Student: The target is a bacterial M15 family peptidase, possibly just one domain of it. Its sequence is: MPTRSLSDAVKELADAYSMASLAYMMTYPNAPQPFVTCVYRTTEEQLELYAQGRTKPGKILTQLKSGSKHNTKPSRAIDIAFRLAGGGLTWDKKHFINFAEIIKSMNPAVKWGGDWKKFKDYPHFEI

The starting binder is a 117-residue nanobody: QVQLVESGGGLVQAGDSLRLSCAASGRTFSINAMGWFRQAPGKERERVASIILSEGITDYADSVKGRFTISRDNAKRTLYLQMNTLKPEDTAVYYCAAVTRRFRVYWGQGTQVTVSS

Here is the predicted structure of the unmutated complex.
């Protein structure tokens, strides 16, 4: 199974996320809180994700068959969502925009999937 | 160029109250939000309470709602955390934090709160 522990991410990215998460929670105290959904996954798990919406039913979730920054250990990528106060998660774009501004100010080397020109991936942050 | 100094921690018994203070100095005009965080041994640092200074909007972790109150004295540039009905699980180092409009984060050195049963 893909991991959700920051200890599986490269230290520079994990540190940027941790500081950005704290700043986000203070800056937007009434907003849903950042929640890590994926850090590391194996190449085999990547292949399973790639198959969805192609050879298996469901929505297409990734454009990468292999070579994802999630596939190395430590991982060079994290995915997030936002946890609602009553439980559950939200992927509302405005939260990712606000978080991206903060994490980039913590470490300009962090790249955000929402800045990509074609297949935008708002949950995704990499280094 | 912001310094935060916490005080008011100590050893208390379950059910007691404590009031933590955080004196802010330096370039405090740039601060947008402040808050209290805590870290127990072996656990990640967690947000306890926060306040947006311009709007006075407060928020609390579920575990402390109804027991803790965050407040600020603007004239003294001091942030407070009133902690009532303390429980052993409130034992932690408590940190004051401030975030500027440009997302620079400043931390105090922390103050120990220990709640014995």
């Amino acid at each position: 199974m893909p991991t959700r522990s920051l200890s599986d991410a490269v230290k520079e990215l994990a540190d940027a996320y941790s500081m950005a998460s704290l700043a986000y929670m203070m800056t937007y105290p009434n907003a849903p809180q950042p929640f890590v959904t994926c850090v590391y996954r194996t190449t085999e798990e990547q292949l399973e994700l790639y198959a969805q919406g192609r050879t298996k039913p469901g929505k297409i979730l990734t454009q990468l068959k292999s070579g994802s920054k999630h596939n190395t250990k430590p991982s060079r990528a994290i995915d997030i969502a936002f946890r609602l106060a009553g439980g559950g998660l939200t992927w509302d774009k405005k939260h990712f925009i606000n978080f991206a501004e903060i994490i980039k100010s913590m470490n300009p080397a962090v790249k955000w999937g929402g800045d990509w020109k074609k297949f935008k991936d708002y949950p995704h942050f990499e280094i | 160029q912001v310094q935060l100094v916490e005080s008011g921690g100590g050893l208390v018994q379950a059910g007691d109250s404590l009031r933590l203070s955080c004196a802010a100095s330096g370039r405090t005009f740039s601060i947008n939000a402040m808050g209290w965080f805590r870290q127990a041994p072996g656990k990640e640092r967690e947000r306890v309470a926060s306040i947006i200074l311009s709007e006075g909007i407060t928020d609390y972790a579920d575990s402390v709602k109804g027991r803790f109150t965050i407040s600020r004295d603007n004239a003294k540039r001091t942030l407070y955390l009133q902690m009532n009905t303390l429980k052993p699980e409130d034992t932690a180092v408590y940190y004051c934090a401030a975030v500027t409009r440009r997302f620079r984060v400043y931390w105090g050195q922390g103050t120990q709160v220990t709640v014995s049963s």

Which site are we looking at?

Tutor: A surface formed mainly by two helical stretches and a loop. Structures and changes in binding here are all computed, not measured, and the starting nanobody has no reliable predicted pose. Edits are always to the binder, and numbering runs sequentially along each chain, not by an antibody scheme.

Student: Is the first trial, I57H+A98F, deleterious to binding?

Tutor: Yes, it is predicted to be deleterious. It puts a more polar side chain in CDR2 and a bulky ring in CDR3. Neither version docks convincingly, so contacts cannot explain the result. The start remains the current lead.

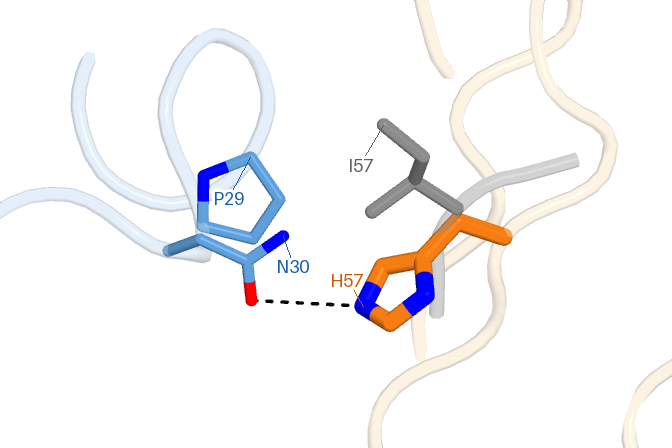
I57H near target P29 and N30, with the old side chain gray, the new one orange and target residues blue. Dashes in these pictures mark polar contacts in a single prediction; only those that persist from model to model count as bonds in the text.

Student: Is A33S+V105F likely to make the binder stickier?

Tutor: Yes, it is predicted to be stickier, and it becomes the current lead. A credible pose appears: S33 in CDR1 hydrogen-bonds to the backbone of target M26, while F105 in CDR3 rests on target M19, L22, A23 and M26. A large ring plausibly suits that nonpolar helix face, though this trial cannot apportion the credit.

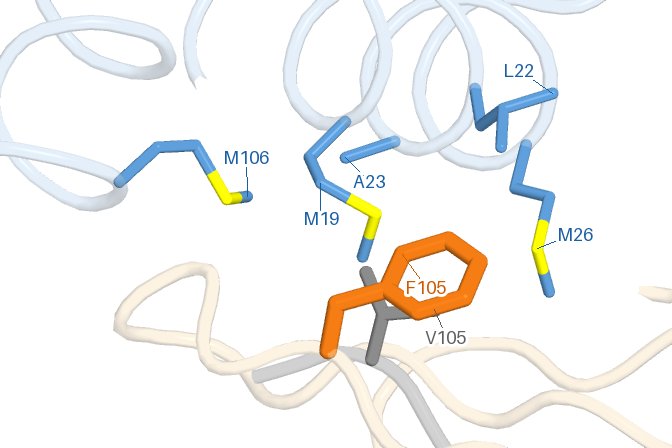
V105F with target M19, L22, A23, M26 and M106.

Student: How should I52L rank against the current lead?

Tutor: Above it in predicted binding, so it is kept. Either side chain at this CDR2 position touches target P29. The gains lie nearby: binder S33 now packs against target M26, binder I57 meets target P29, and binder D59 hydrogen-bonds to the backbone of target N30. Leucine's different branching may let the loop settle closer.

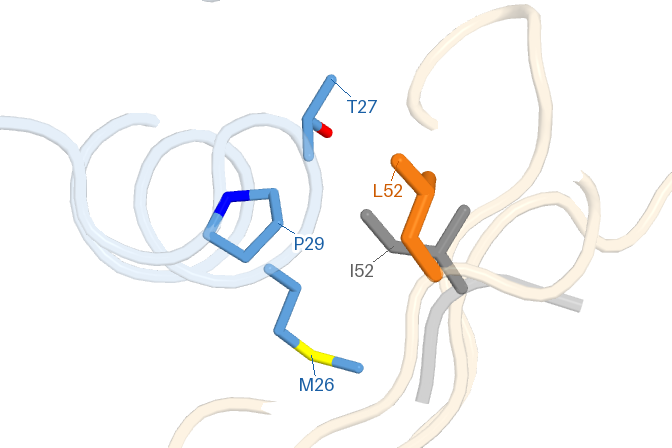
I52L with target M26, T27 and P29.

Student: Is F103Y enhancing, neutral or detrimental for affinity?

Tutor: Detrimental, in the prediction. This CDR3 ring still lies against target E101, I102 and S105, and binder R47 gains target M25. However, binder L52 and I57 leave target P29, and the D59 hydrogen bond goes. Accommodating the added hydroxyl may tilt CDR2 away.

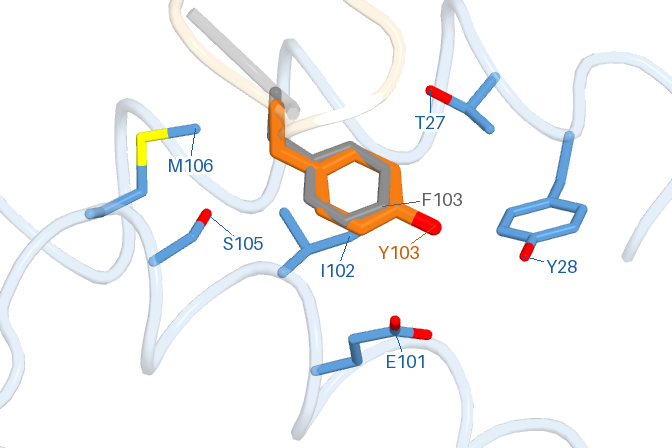
F103Y with target T27, Y28, E101, I102, S105 and M106.

Student: Does I57F+F103G harm binding?

Tutor: Yes, the predicted harm is large, and no dependable pose remains. Glycine removes the ring that meets target E101, I102 and S105, while phenylalanine adds bulk beside target P29. Either could be responsible.

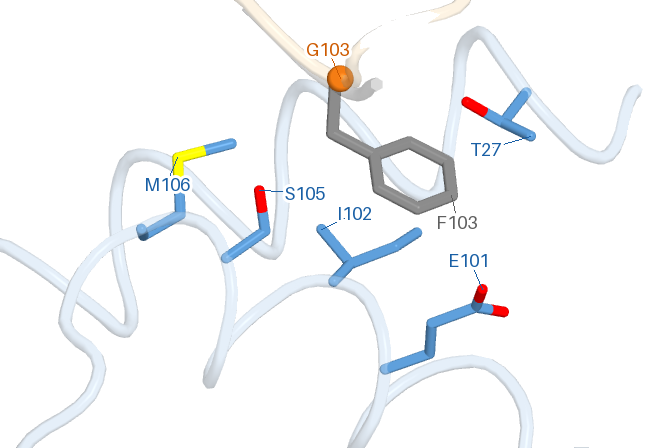
F103G, laid onto the earlier design's pose, with target T27, E101, I102, S105 and M106.

Student: Would D59F+F103D make the binder stickier?

Tutor: No, it is expected to be far less sticky, and its placement becomes uncertain. Phenylalanine cannot make the side-chain hydrogen bond from binder D59 to target N30, and aspartate at binder 103 would bring negative charge near target E101. Both are plausible costs, but they are not separated here.

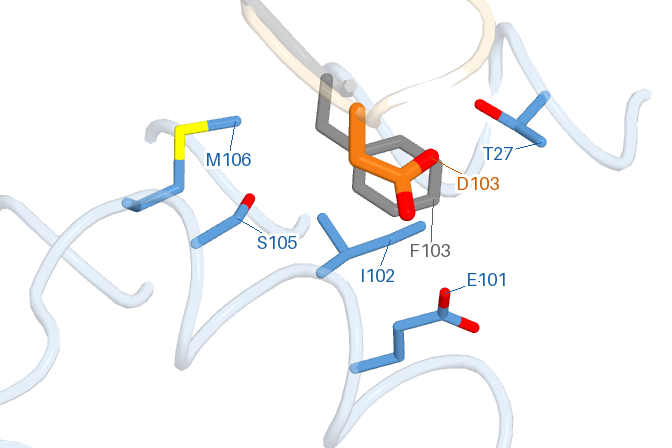
F103D with target T27, E101, I102, S105 and M106.

Student: Where does V99L rank?

Tutor: Above the current lead in modelled binding, so it joins A33S, I52L and V105F. Like valine, this CDR3 leucine sits on target A23 and M26. Binder F103 now also reaches target T27 and binder F105 reaches target M106, although binder A97 loses target M26. The extra carbon seems to improve how the whole loop fits.

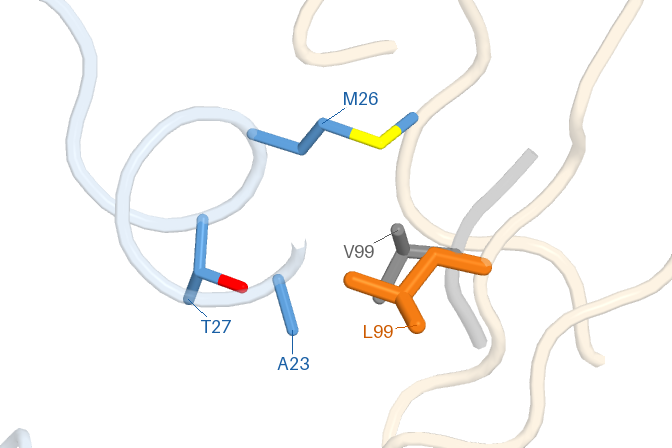
V99L with target A23, M26 and T27.

Student: How would you classify the effect of F105G on affinity?

Tutor: Strongly detrimental, as computed. The ring spans target M19, L22, A23, M26 and M106, whereas glycine only grazes M19, and the binder adopts a different pose. That suggests binder F105 is a hydrophobic anchor.

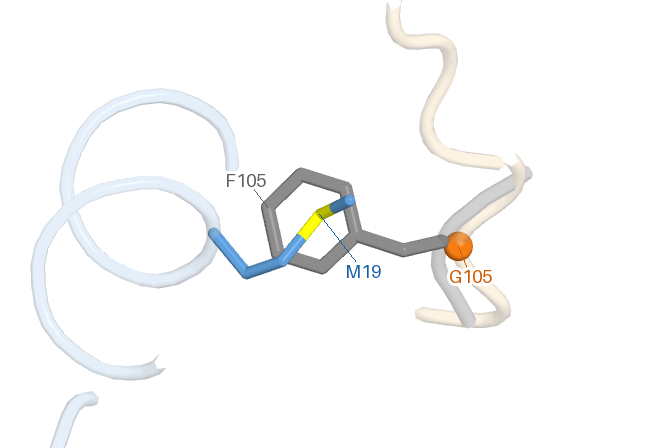
F105G with target M19, the old binder laid onto the new pose.

Student: Is N32R+F103Y deleterious?

Tutor: No, it is predicted to be about neutral, and the current lead stays. In CDR1, N32 has no stable target contact, but arginine reaches target T27. The tyrosine keeps target E101, I102 and S105 while losing T27, and binder D59 loses its hydrogen bond. Arginine might offset a cost of tyrosine, but F103Y alone was assessed on an earlier design, so that is uncertain.

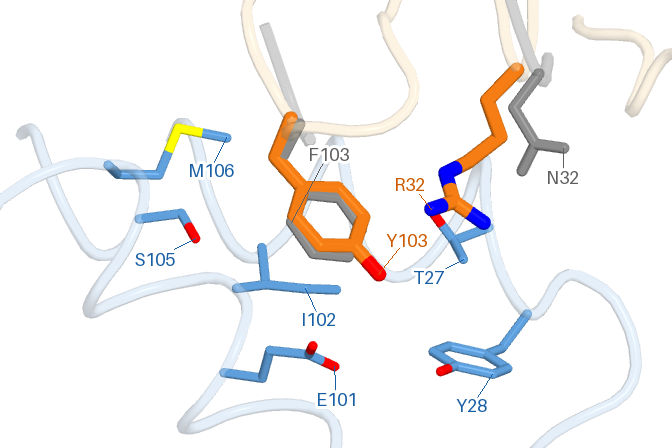
N32R+F103Y with target T27, Y28, E101, I102, S105 and M106.

Student: Is F103K likely to give a stickier binder?

Tutor: No, the prediction is a much less sticky one. The ring's packing against target T27, E101, I102 and S105 gives way to no trustworthy pose. Lysine could in principle pair with target E101, but a flexible, charged chain apparently cannot replace a broad nonpolar face.

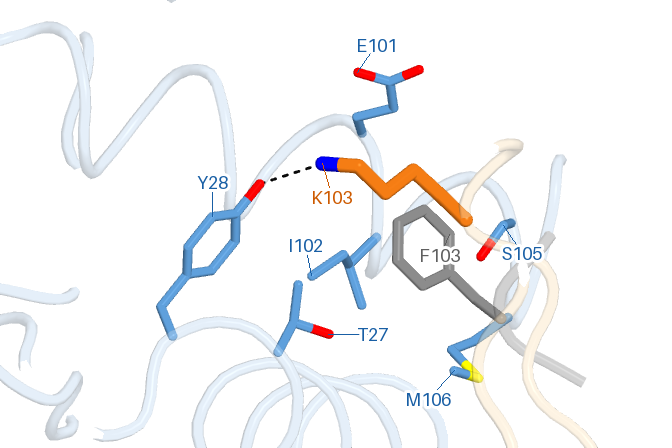
F103K with target T27, Y28, E101, I102, S105 and M106.

Student: How does F103W compare with the current lead?

Tutor: Roughly level in predicted binding, and it is not adopted. Tryptophan holds target T27, I102 and S105 but not E101. Binder D59 loses its hydrogen bond, and binder W107 leaves target L22. A larger aromatic seems to be tolerated without adding anything overall.

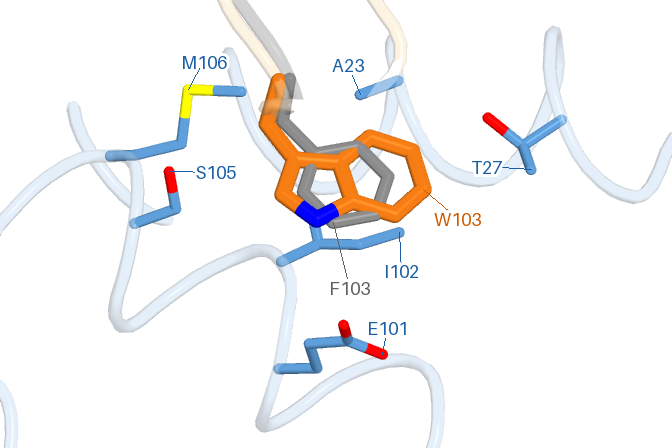
F103W with target A23, T27, E101, I102, S105 and M106.

Student: Is S33R enhancing, neutral or detrimental?

Tutor: Detrimental to computed affinity. Arginine lies against target M26 and T27 but gives up serine's hydrogen bond to the M26 backbone. Binder L52 and I57 also come off target P29, and binder D59 loses its bond to target N30. The long side chain may prop CDR2 away from the target's loop.

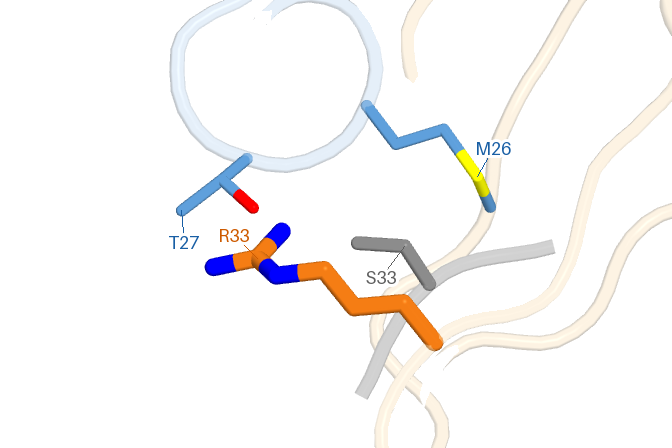
S33R with target M26 and T27.

Student: Would L52I+L99I be deleterious?

Tutor: Yes, binding is predicted to weaken. Binder 52 still touches target P29, and binder 99 still touches target A23 and M26. But binder F105 loses target M106 while binder A97 regains target M26, partly restoring the arrangement seen with V99. Isoleucine, like valine, branches next to the backbone, which may matter, though this pair alone cannot assign blame.

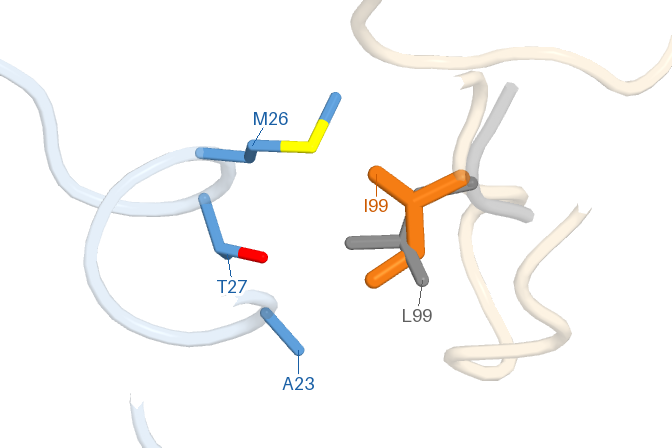
L99I with target A23, M26 and T27.

Student: Should we expect S50G+L99F to be stickier?

Tutor: No, it is modelled as far less sticky, with no convincing pose. In the current lead, S50 in CDR2 only brushes target M25 and M26, while binder L99 fits against target A23 and M26. A ring might crowd that spot, or glycine might loosen CDR2.

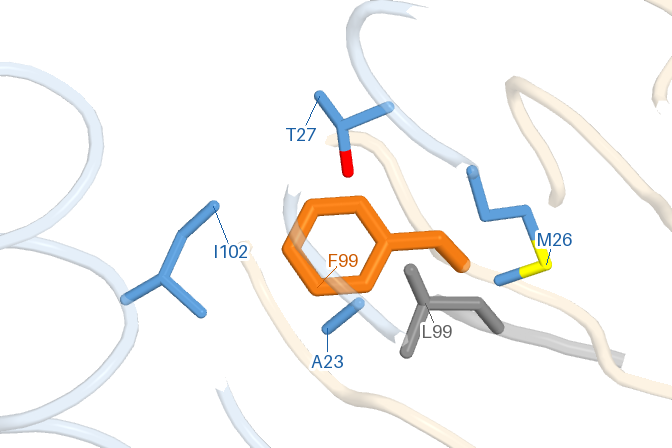
L99F with target A23, M26, T27 and I102.

Student: Where does L52I rank by itself?

Tutor: About level in predicted binding, so L52 stays. Both residues contact target P29. This points to L99I, alone or in combination, as the cost in L52I+L99I. It also suggests that leucine's earlier advantage at binder 52 depends on the surrounding sequence.

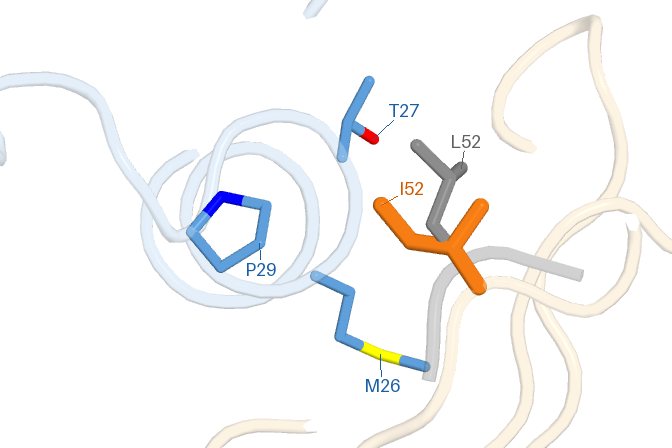
L52I with target M26, T27 and P29.

Student: How would you classify L99P?

Tutor: Severely detrimental to predicted affinity. Leucine covers target A23 and M26, whereas the proline variant cannot be placed reliably. Proline has less reach, lacks a backbone NH and restricts the chain, so it may distort CDR3.

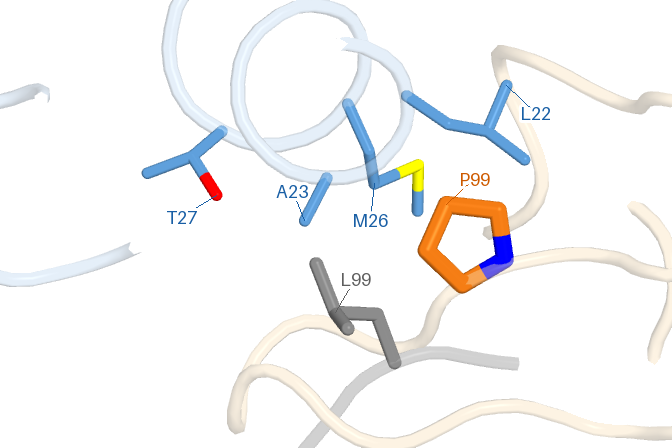
L99P with target L22, A23, M26 and T27.

Student: Is S33A deleterious to binding?

Tutor: No, it is computed to be about neutral, and S33 stays. Alanine still touches target M26, although the hydrogen bonds from binder S33 and D59 both disappear. Neither bond looks essential, which suggests that V105F supplies most of the gain from A33S+V105F.

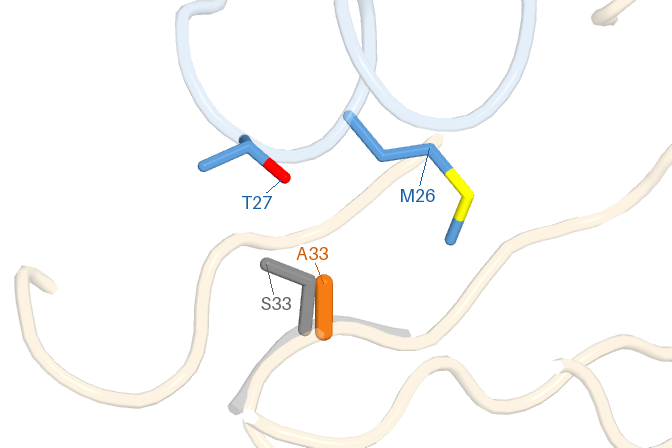
S33A with target M26 and T27.

Student: Is F103L likely to make the binder stickier?

Tutor: No, it is predicted to be less sticky and is not kept. Leucine retains target I102 and S105 but loses T27 and E101. Being hydrophobic seems insufficient here without the breadth of a ring.

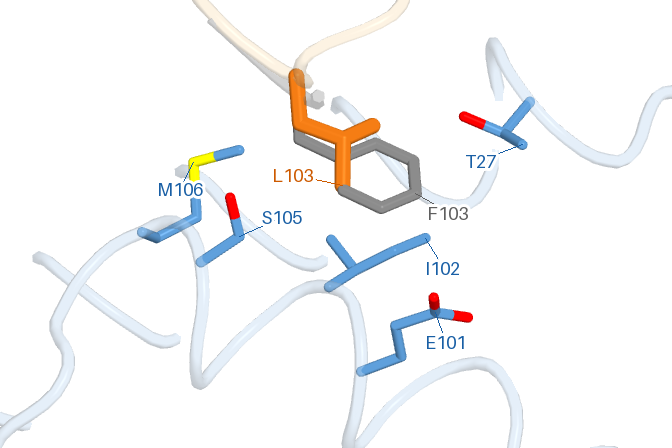
F103L with target T27, E101, I102, S105 and M106.

Student: Which design is best overall?

Tutor: The one carrying A33S+I52L+V99L+V105F. Its predicted binding is far better than the start's, with moderate confidence in the modelled interface. Its sequence is: QVQLVESGGGLVQAGDSLRLSCAASGRTFSINSMGWFRQAPGKERERVASILLSEGITDYADSVKGRFTISRDNAKRTLYLQMNTLKPEDTAVYYCAALTRRFRFYWGQGTQVTVSS

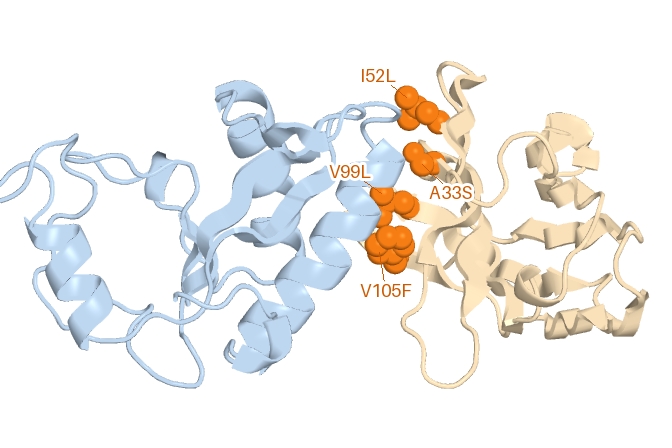
The final complex, with the target pale blue, the binder pale orange and side chains that differ from the start as orange spheres.

Student: What does this target want from a binder?

Tutor: The predictions favor hydrophobic coverage of the helix around target M26, chiefly by CDR3. They favor phenylalanine at binder 105, spanning that helix and target M106, and leucine at binder 99, over target A23 and M26. Binder 103 does best with an aromatic against target T27, I102 and S105: phenylalanine or tryptophan, with tyrosine less dependable.

Around that core, they favor a small residue at binder 33, serine or alanine, and leucine or isoleucine at binder 52 against target P29. Binder I57 and D59 also meet that target loop, framework F37 and W107 cover target L22, and binder R102 makes a backbone hydrogen bond with target S105, though no trial isolates their contributions.

The predictions argue against glycine at binder 105, lysine or leucine at 103, arginine at 33, and proline or branching next to the backbone at 99. Glycine or aspartate at binder 103 and phenylalanine at 99 are also suspect, though each appears only alongside another edit.